Target, the bacterial ribonuclease VapC: MKYLLDTVVVSEPARPAPDPRAIAWLAAQSPYDLAISALTVGEIQKGIALLPSGRRRTGLEAWLANDLPRQFTGRLLAVDEAVARAWGRLSAAEQRRGRPVPVIDGLLLGTAQVHDLALVTRNEAHFAGRGVPLVNPYSH

Starting nanobody binder, numbered sequentially along its chain: QVQLVESGGGLVQPRGSLRLSCAASGFTLIFPIKSWYRQAPGKEREMVSTIDVIDGTTNYSDSVKGRFTISRDNAKNTVYLHMNSLKPEDTAVYYCNAKAGDVSPWGQGTQVTVSS

Structure prediction before any mutation:
Amino acid sequence: MKYLLDTVVVSEPARPAPDPRAIAWLAAQSPYDLAISALTVGEIQKGIALLPSGRRRTGLEAWLANDLPRQFTGRLLAVDEAVARAWGRLSAAEQRRGRPVPVIDGLLLGTAQVHDLALVTRNEAHFAGRGVPLVNPYSH
Amino acid sequence: QVQLVESGGGLVQPRGSLRLSCAASGFTLIFPIKSWYRQAPGKEREMVSTIDVIDGTTNYSDSVKGRFTISRDNAKNTVYLHMNSLKPEDTAVYYCNAKAGDVSPWGQGTQVTVSS
Repeated sequence: MKYLLDTVVVSEPARPAPDPRAIAWLAAQSPYDLAISALTVGEIQKGIALLPSGRRRTGLEAWLANDLPRQFTGRLLAVDEAVARAWGRLSAAEQRRGRPVPVIDGLLLGTAQVHDLALVTRNEAHFAGRGVPLVNPYSH
Repeated sequence: QVQLVESGGGLVQPRGSLRLSCAASGFTLIFPIKSWYRQAPGKEREMVSTIDVIDGTTNYSDSVKGRFTISRDNAKNTVYLHMNSLKPEDTAVYYCNAKAGDVSPWGQGTQVTVSS
């Protein structure tokens, strides 16, 4: 495992008009190098729950329940005690620097830190300088 | 890396049938659009059929509509092309692709030959 994907990046292939730069980056990776957080699963579930009833929503429910977990077997990372402790240390350090981090973002950074991962995100500026390597597959 | 392996090609008589398989490995389920293309000798590669493996939405080129059926088995990460009423014009190397823009590598494909 090398990379923790955020929700935007992992969702890109399913968008109507995917960004070819992010798709190229994803297609170049070994699947065993990619991880997602349980928080990302929660964000995807929220997005599906907001959709109107129909064939697309039904397909996405099945995909999230069955297909995504199967693809990320052993690489779907929980928010466990180790991640929570890393979050607490990182959150306190950032608060002391006058740069408090939102809880969900701090938990993603803590997950990446515990598992020695780079965070893959479109929002590079938001995470920069917080002690986790970043990859932005949407940049040149 | 995205890895897709085609199989099921062969020699068949006109009006015969074949089923092609596209076995995916790794995380190809993040690429929900799967496609079949074909390339006849001296011609450009052309789209044959697509499927969205999330909701089952399909598309077909006009040349194969009503004769070919694309399907999926998400538990096996496999997409199929069921080809019926085959014609000599269907003779080509058939490729599957995770439609990830222009960046998915092509496999070796599987040869379909319909005798004239």

All structures and binding outcomes here are computed predictions, not measurements.

## F31L/I54M

Problem: Would you judge F31L/I54M a gain or a loss for binding?

Solution: Seemingly a large loss in predicted binding, so the starting design remains the current lead. Binder F31, in CDR1, rests against target P13, I23, L26 and A27, while binder I54, in CDR2, meets target G59, L60 and W63. The variant cannot be placed reliably on the target. Both new side chains are hydrophobic, which suggests that shape also matters, but either substitution could be responsible.

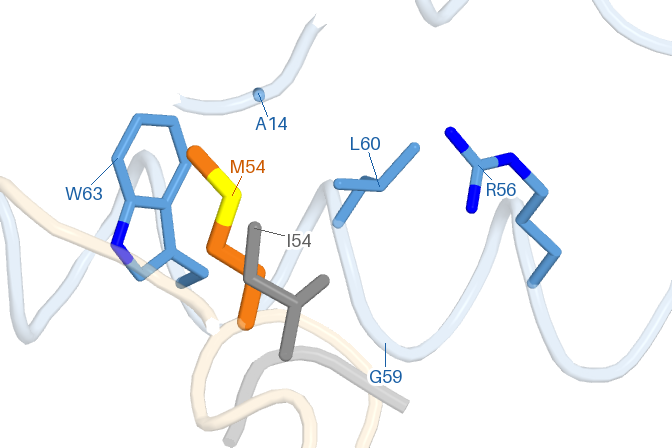
I54M beside target A14, R56, G59, L60 and W63, with the old side chain gray, the new one orange and target residues blue. In every panel, a dashed line is a polar contact in that particular model; the discussion ignores those that don't recur across predictions.

## V53I

Problem: In the computational model, does V53I tighten or loosen the complex?

Solution: It tightens the modelled complex, and this variant becomes the current lead. Neither valine nor isoleucine at this CDR2 position touches the target consistently. Elsewhere, binder L29 gains a backbone hydrogen bond to target W63, and binder V2 loses its packing against target A27. The extra methylene may act indirectly, by adjusting the loop beside binder I54.

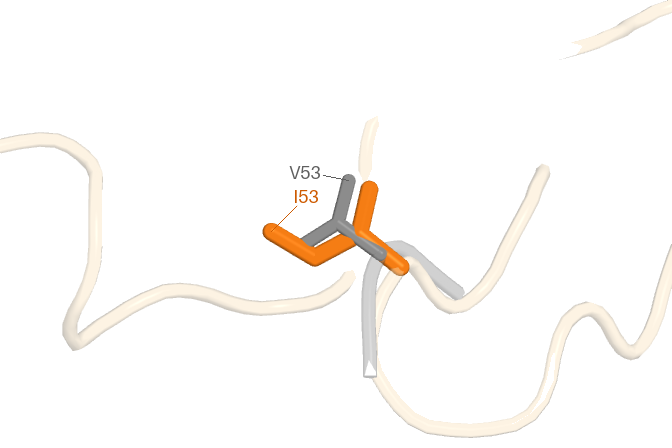
V53I, with no target residue close enough to draw.

## I54A

Problem: What's the predicted binding outcome of I54A?

Solution: A large reduction, so I54 stays. In the current lead, this isoleucine lies against R56, G59, L60 and W63 on a target helix. With alanine, no dependable binding arrangement emerges. A lone methyl group probably cannot cover the nonpolar surface that isoleucine buries.

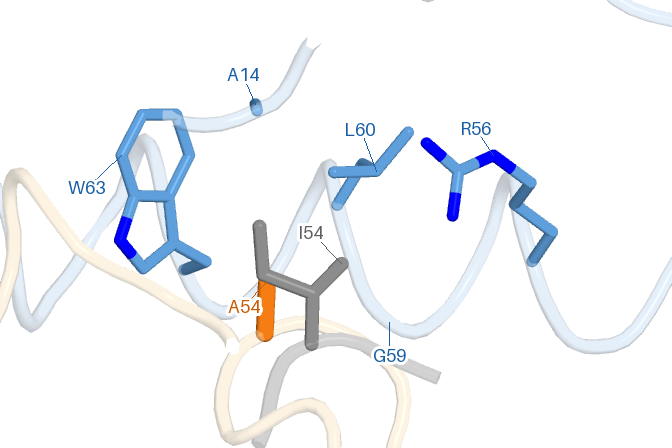
I54A beside target A14, R56, G59, L60 and W63.

## G101A

Problem: In your view, is G101A a gain or a loss for binding?

Solution: Seemingly neither; the prediction is a wash, and G101 is retained. This CDR3 position makes no consistent target contact as glycine or alanine, so the added methyl appears to be tolerated without contributing anything.

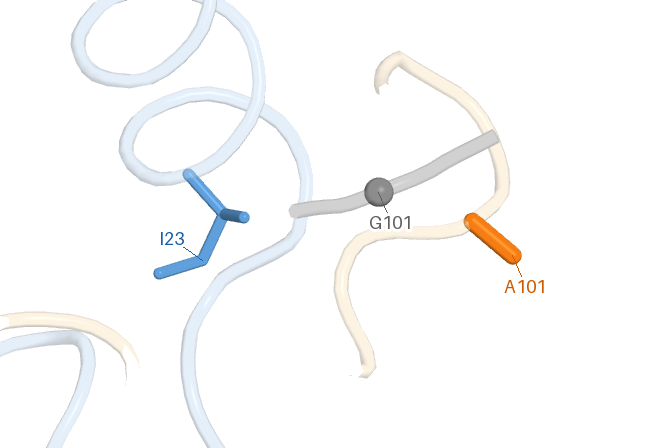
G101A near target I23.

## F27L/G56L

Problem: Does F27L/G56L tighten or loosen the modelled complex?

Solution: It tightens the modelled complex greatly, and both substitutions join the current lead. In CDR1, binder F27 contacts target P31, L34 and Q71. Leucine keeps the last two and trades P31 for target L26 and F72, so its branched shape may suit this largely hydrophobic patch.

Binder position 56, in CDR2, has no stable contact before or after. Binder V2 gains packing and a backbone hydrogen bond with target A27, and binder N74 now rests against target D67. Neither substitution can be credited alone.

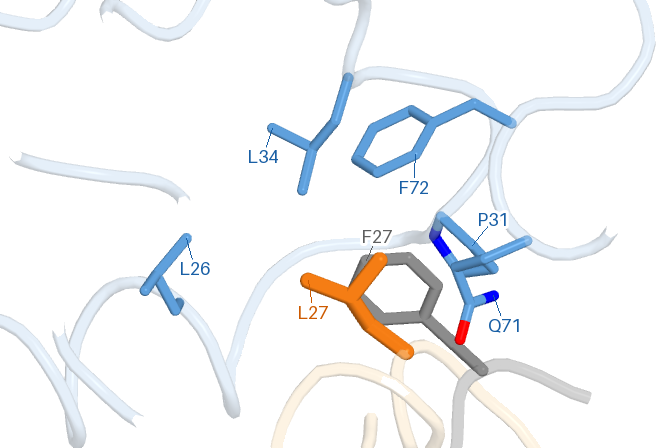
F27L among target L26, P31, L34, Q71 and F72.

## D55E/T57S

Problem: What's the expected effect of D55E/T57S on binding?

Solution: A reduction, and neither CDR2 substitution is kept. Binder D55 lies against target R55 and R56, with a backbone hydrogen bond to the first and a salt bridge to the second. The longer glutamate preserves only the R56 contacts, and serine loses binder T57's faint touch on target R55. Losing hold of that arginine may explain the result, although CDR1 contacts also rearrange and the two effects cannot be separated.

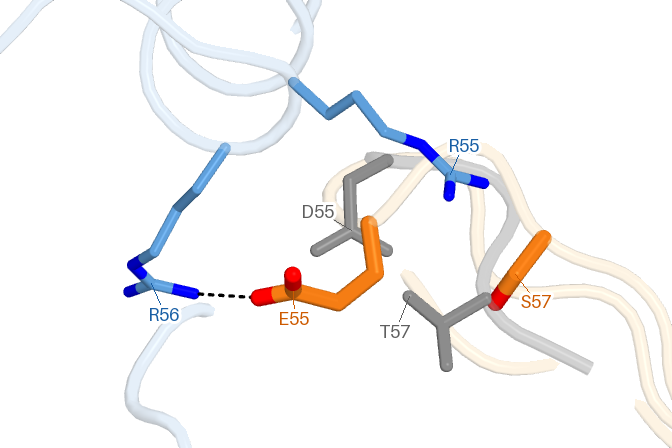
D55E/T57S beside target R55 and R56.

## L27F/I54K

Problem: Would you call L27F/I54K a gain or a loss for binding?

Solution: Seemingly a large loss in the prediction, leaving the current lead unchanged. Binder L27 contacts target L26, L34, Q71 and F72, and binder I54 contacts target G59, L60 and W63. The variant yields no trustworthy complex. Burying lysine's charge against a nonpolar surface is plausibly costly, though the return to phenylalanine may contribute too.

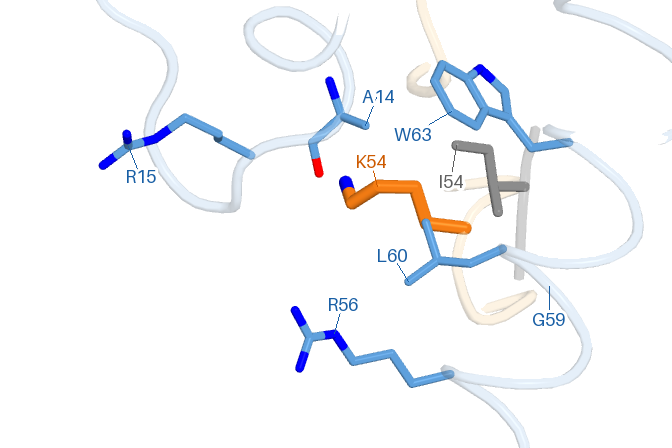
I54K beside target A14, R15, R56, G59, L60 and W63.

## P32S

Problem: In the model, does P32S tighten or loosen the complex?

Solution: It loosens the modelled complex severely and is not carried forward. Binder P32, in CDR1, sits against target P13 and A14, whereas the serine variant has no reliable placement. A small, flexible, polar residue may give up proline's packing and backbone restraint without offering anything in return.

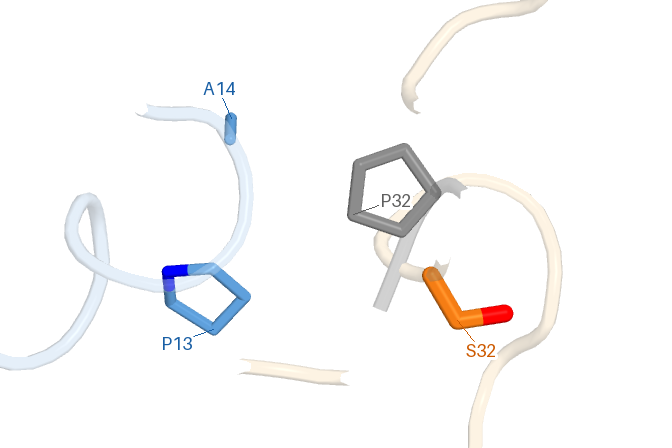
P32S laid onto the earlier design's pose, beside target P13 and A14.

## G101P

Problem: What's the computed binding outcome of G101P?

Solution: A reduction, so glycine stays. Binder G101 only grazes target I23, and proline makes no lasting contact. In the framework, binder N74 loses its hydrogen bond and packing with target D67. Binder R72 gains a salt bridge to that aspartate but also approaches the like-charged target R70. Since alanine is tolerated here, proline's backbone restriction may be the cause.

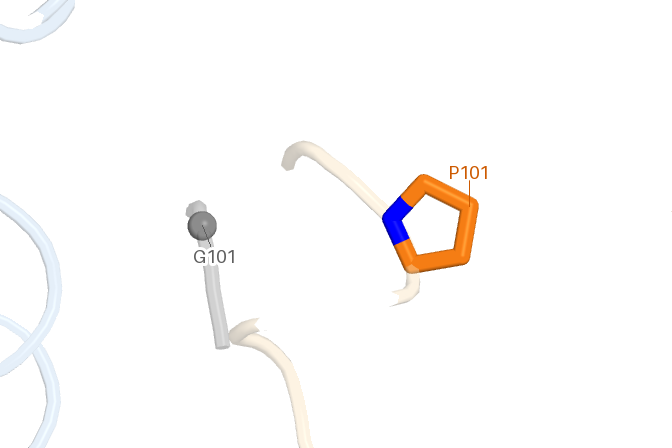
G101P, with the old binder laid onto the new pose and no target residue close enough to draw.

## P32R

Problem: Is P32R a gain or a loss for binding, in your view?

Solution: Seemingly a gain in predicted binding, and R32 enters the current lead. Proline's packing against target P13 and A14 gives way to hydrogen bonds with the backbone of target A14 and R15. Arginine's reach, which serine lacks, probably lets it donate to carbonyls at this helix end, outweighing the nearby positive charge of target R56.

The binder also shifts. Its L29 gains contacts with target W63 and L68, its L27 gains target A27 but loses L34, and its V2 lets go of target A27.

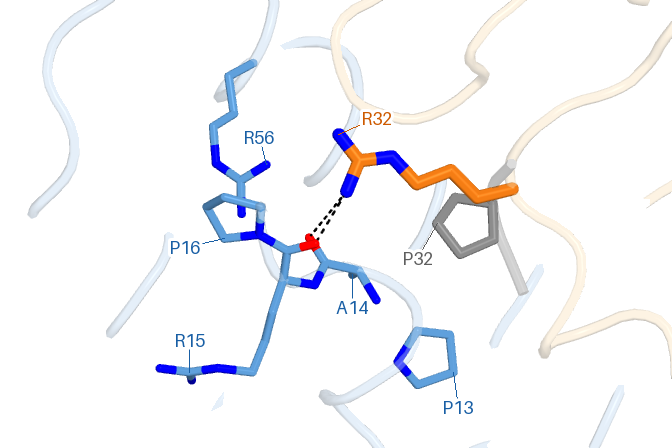
P32R beside target P13, A14, R15, P16 and R56.

## G26E/R32E

Problem: Does G26E/R32E tighten or loosen the computed complex?

Solution: It loosens the computed complex sharply, and the current lead stands. Binder G26, in CDR1, brushes target P31 and Q71, while binder R32 bonds to the backbone of target A14 and R15. With two glutamates, no convincing bound position is found. Glutamate cannot donate arginine's hydrogen bonds, which offers one explanation, but G26E may also do harm.

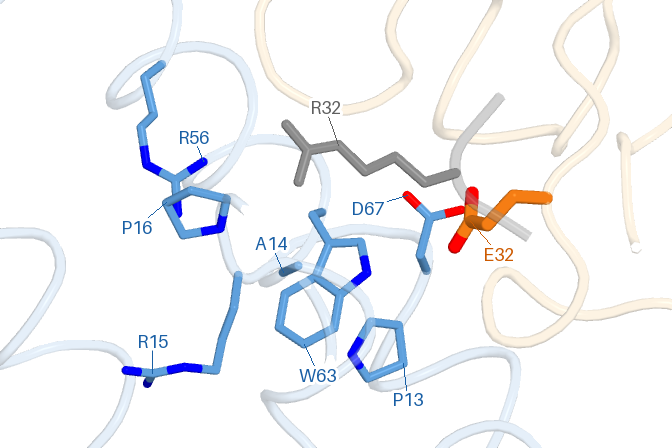
R32E laid onto the earlier design's pose, with target P13, A14, R15, P16, R56, W63 and D67.

## T28S/L29R

Problem: What's the predicted binding outcome of T28S/L29R?

Solution: A large reduction, so both CDR1 substitutions are dropped. Serine keeps binder T28's backbone hydrogen bond to target Q71. Binder L29 nestles among target W63, D67, L68, Q71 and F72, and arginine loses the packing with W63, L68 and F72. It gains a backbone hydrogen bond to W63 and a salt bridge to D67, but sits near positively charged target R70. These polar contacts seem a poor exchange for hydrophobic burial, although L29R is not tested alone.

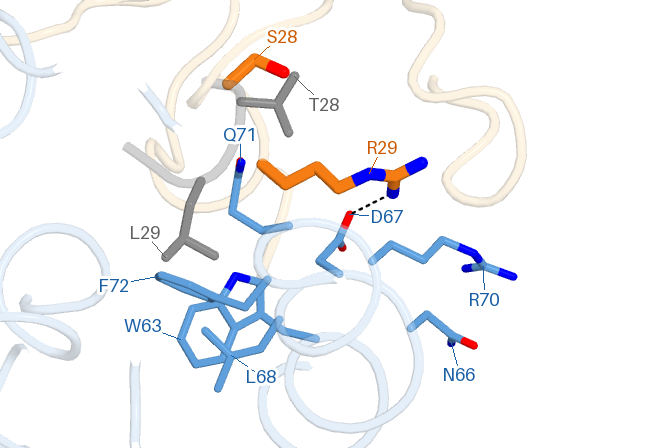
T28S/L29R beside target W63, N66, D67, L68, R70, Q71 and F72.

## G26P

Problem: Would you judge G26P a gain or a loss for binding?

Solution: Seemingly a loss in modelled binding, so G26 remains. Proline turns glycine's glancing contact with target P31 into real packing, but other CDR1 contacts disappear. Binder L27 leaves target A27, binder I30 leaves target P13, and binder L29 loses its backbone hydrogen bond to target Q71. Glycine may permit a loop shape that seats these neighbours better.

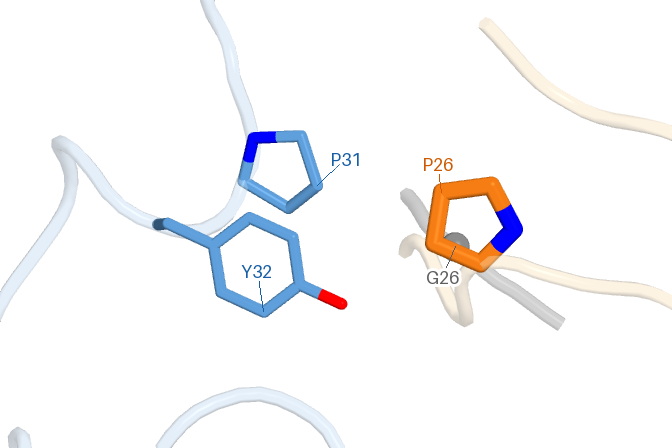
G26P beside target P31 and Y32.

## K99R

Problem: In the model, does K99R tighten or loosen the complex?

Solution: Neither; modelled binding is about the same, and K99 is kept. Both residues are positively charged, and neither engages the target steadily from this CDR3 position. Binder R32 loses its hydrogen bond to target A14 at no evident cost.

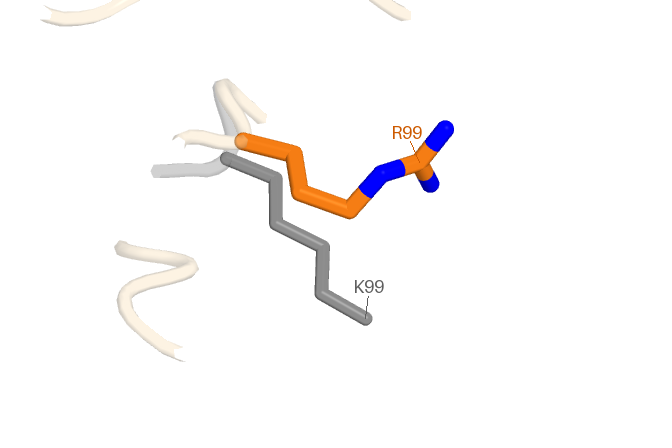
K99R, with no target residue near enough to show.

## T58I

Problem: What's the expected effect of T58I on binding?

Solution: No meaningful shift, so the current lead keeps T58. This CDR2 position has no persistent target contact with either side chain, so the added hydrophobic surface presumably goes unused. The bond from binder R32 to target A14 again disappears without a clear penalty.

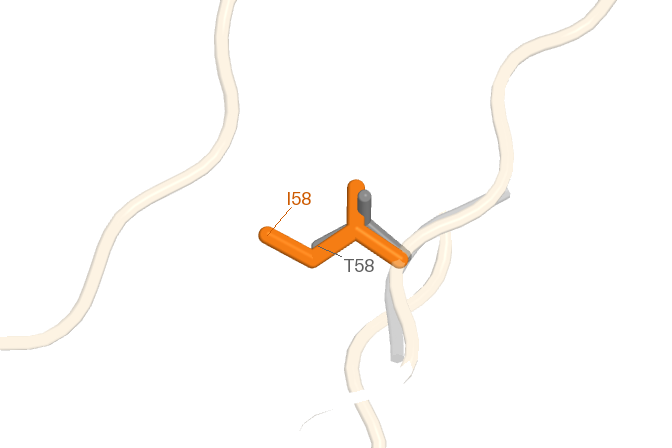
T58I, with no target residue close enough to draw.

## G26L/L56A

Problem: Would you call G26L/L56A a gain or a loss for binding?

Solution: Seemingly a large loss in predicted binding, and neither substitution is kept. Leucine at binder position 26 packs against target P31 and Y32, where glycine hardly touches the target. Binder L56, which had no stable contact when introduced, lies against target R55, T58 and G59 in the current lead, and alanine loses all of this. Binder L29 also parts from target W63 and L68. Lost CDR2 packing, a disturbed CDR1 or both could be responsible.

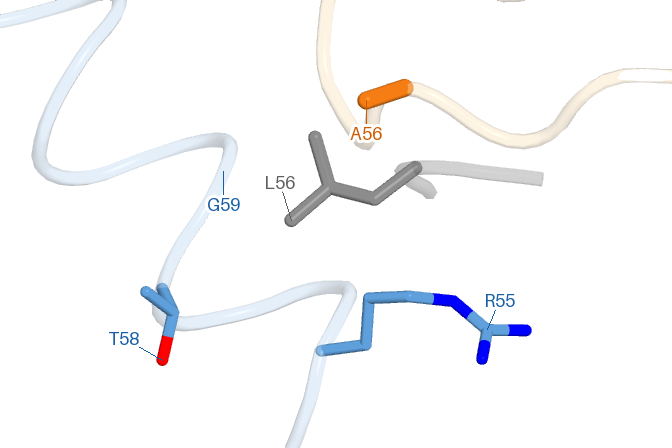
L56A beside target R55, T58 and G59.

## What VapC wants from a binder

The best design overall carries F27L/P32R/V53I/G56L and is predicted to bind far better than the start: QVQLVESGGGLVQPRGSLRLSCAASGLTLIFRIKSWYRQAPGKEREMVSTIDIIDLTTNYSDSVKGRFTISRDNAKNTVYLHMNSLKPEDTAVYYCNAKAGDVSPWGQGTQVTVSS

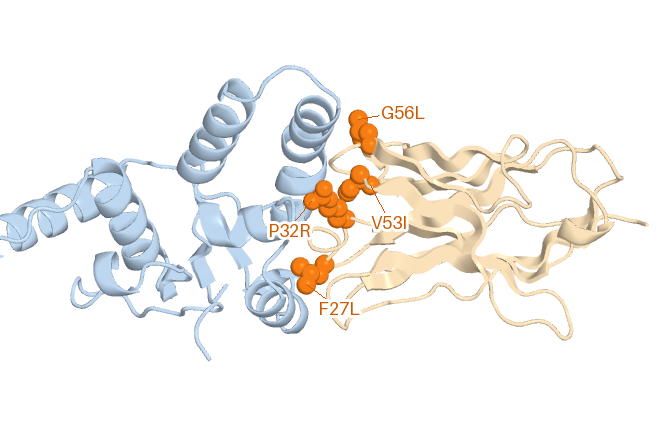
The whole final complex, with the target pale blue, the binder pale orange and side chains that differ from the start as orange spheres.

The predictions favor a largely hydrophobic interface carried by CDR1 and CDR2. In CDR1, binder L27 meets target A27 and P31, binder L29 meets target W63, L68 and F72, and binder I30 meets target P13, L26 and A27. In CDR2, binder I54 covers target A14, R56, L60 and W63, with binder L56 against the same helix as the last three. Branched aliphatic side chains suit these positions, and binder I53 appears to help indirectly.

The favored polar contacts include a long hydrogen bond donor at binder position 32, reaching the backbone of target A14 and R15, and backbone hydrogen bonds from binder T28 and L29 to target Q71. Framework R72 adds a salt bridge to target D67.

The predictions argue against alanine at binder position 54, serine at 32, and proline at 26 or 101. Less certainly, because the evidence comes from paired substitutions, they disfavor positive charge at 29 or 54, glutamate at 32, larger residues at 26 and a trimmed side chain at 56. An added contact is no guarantee of better predicted binding when existing contacts are lost along the way.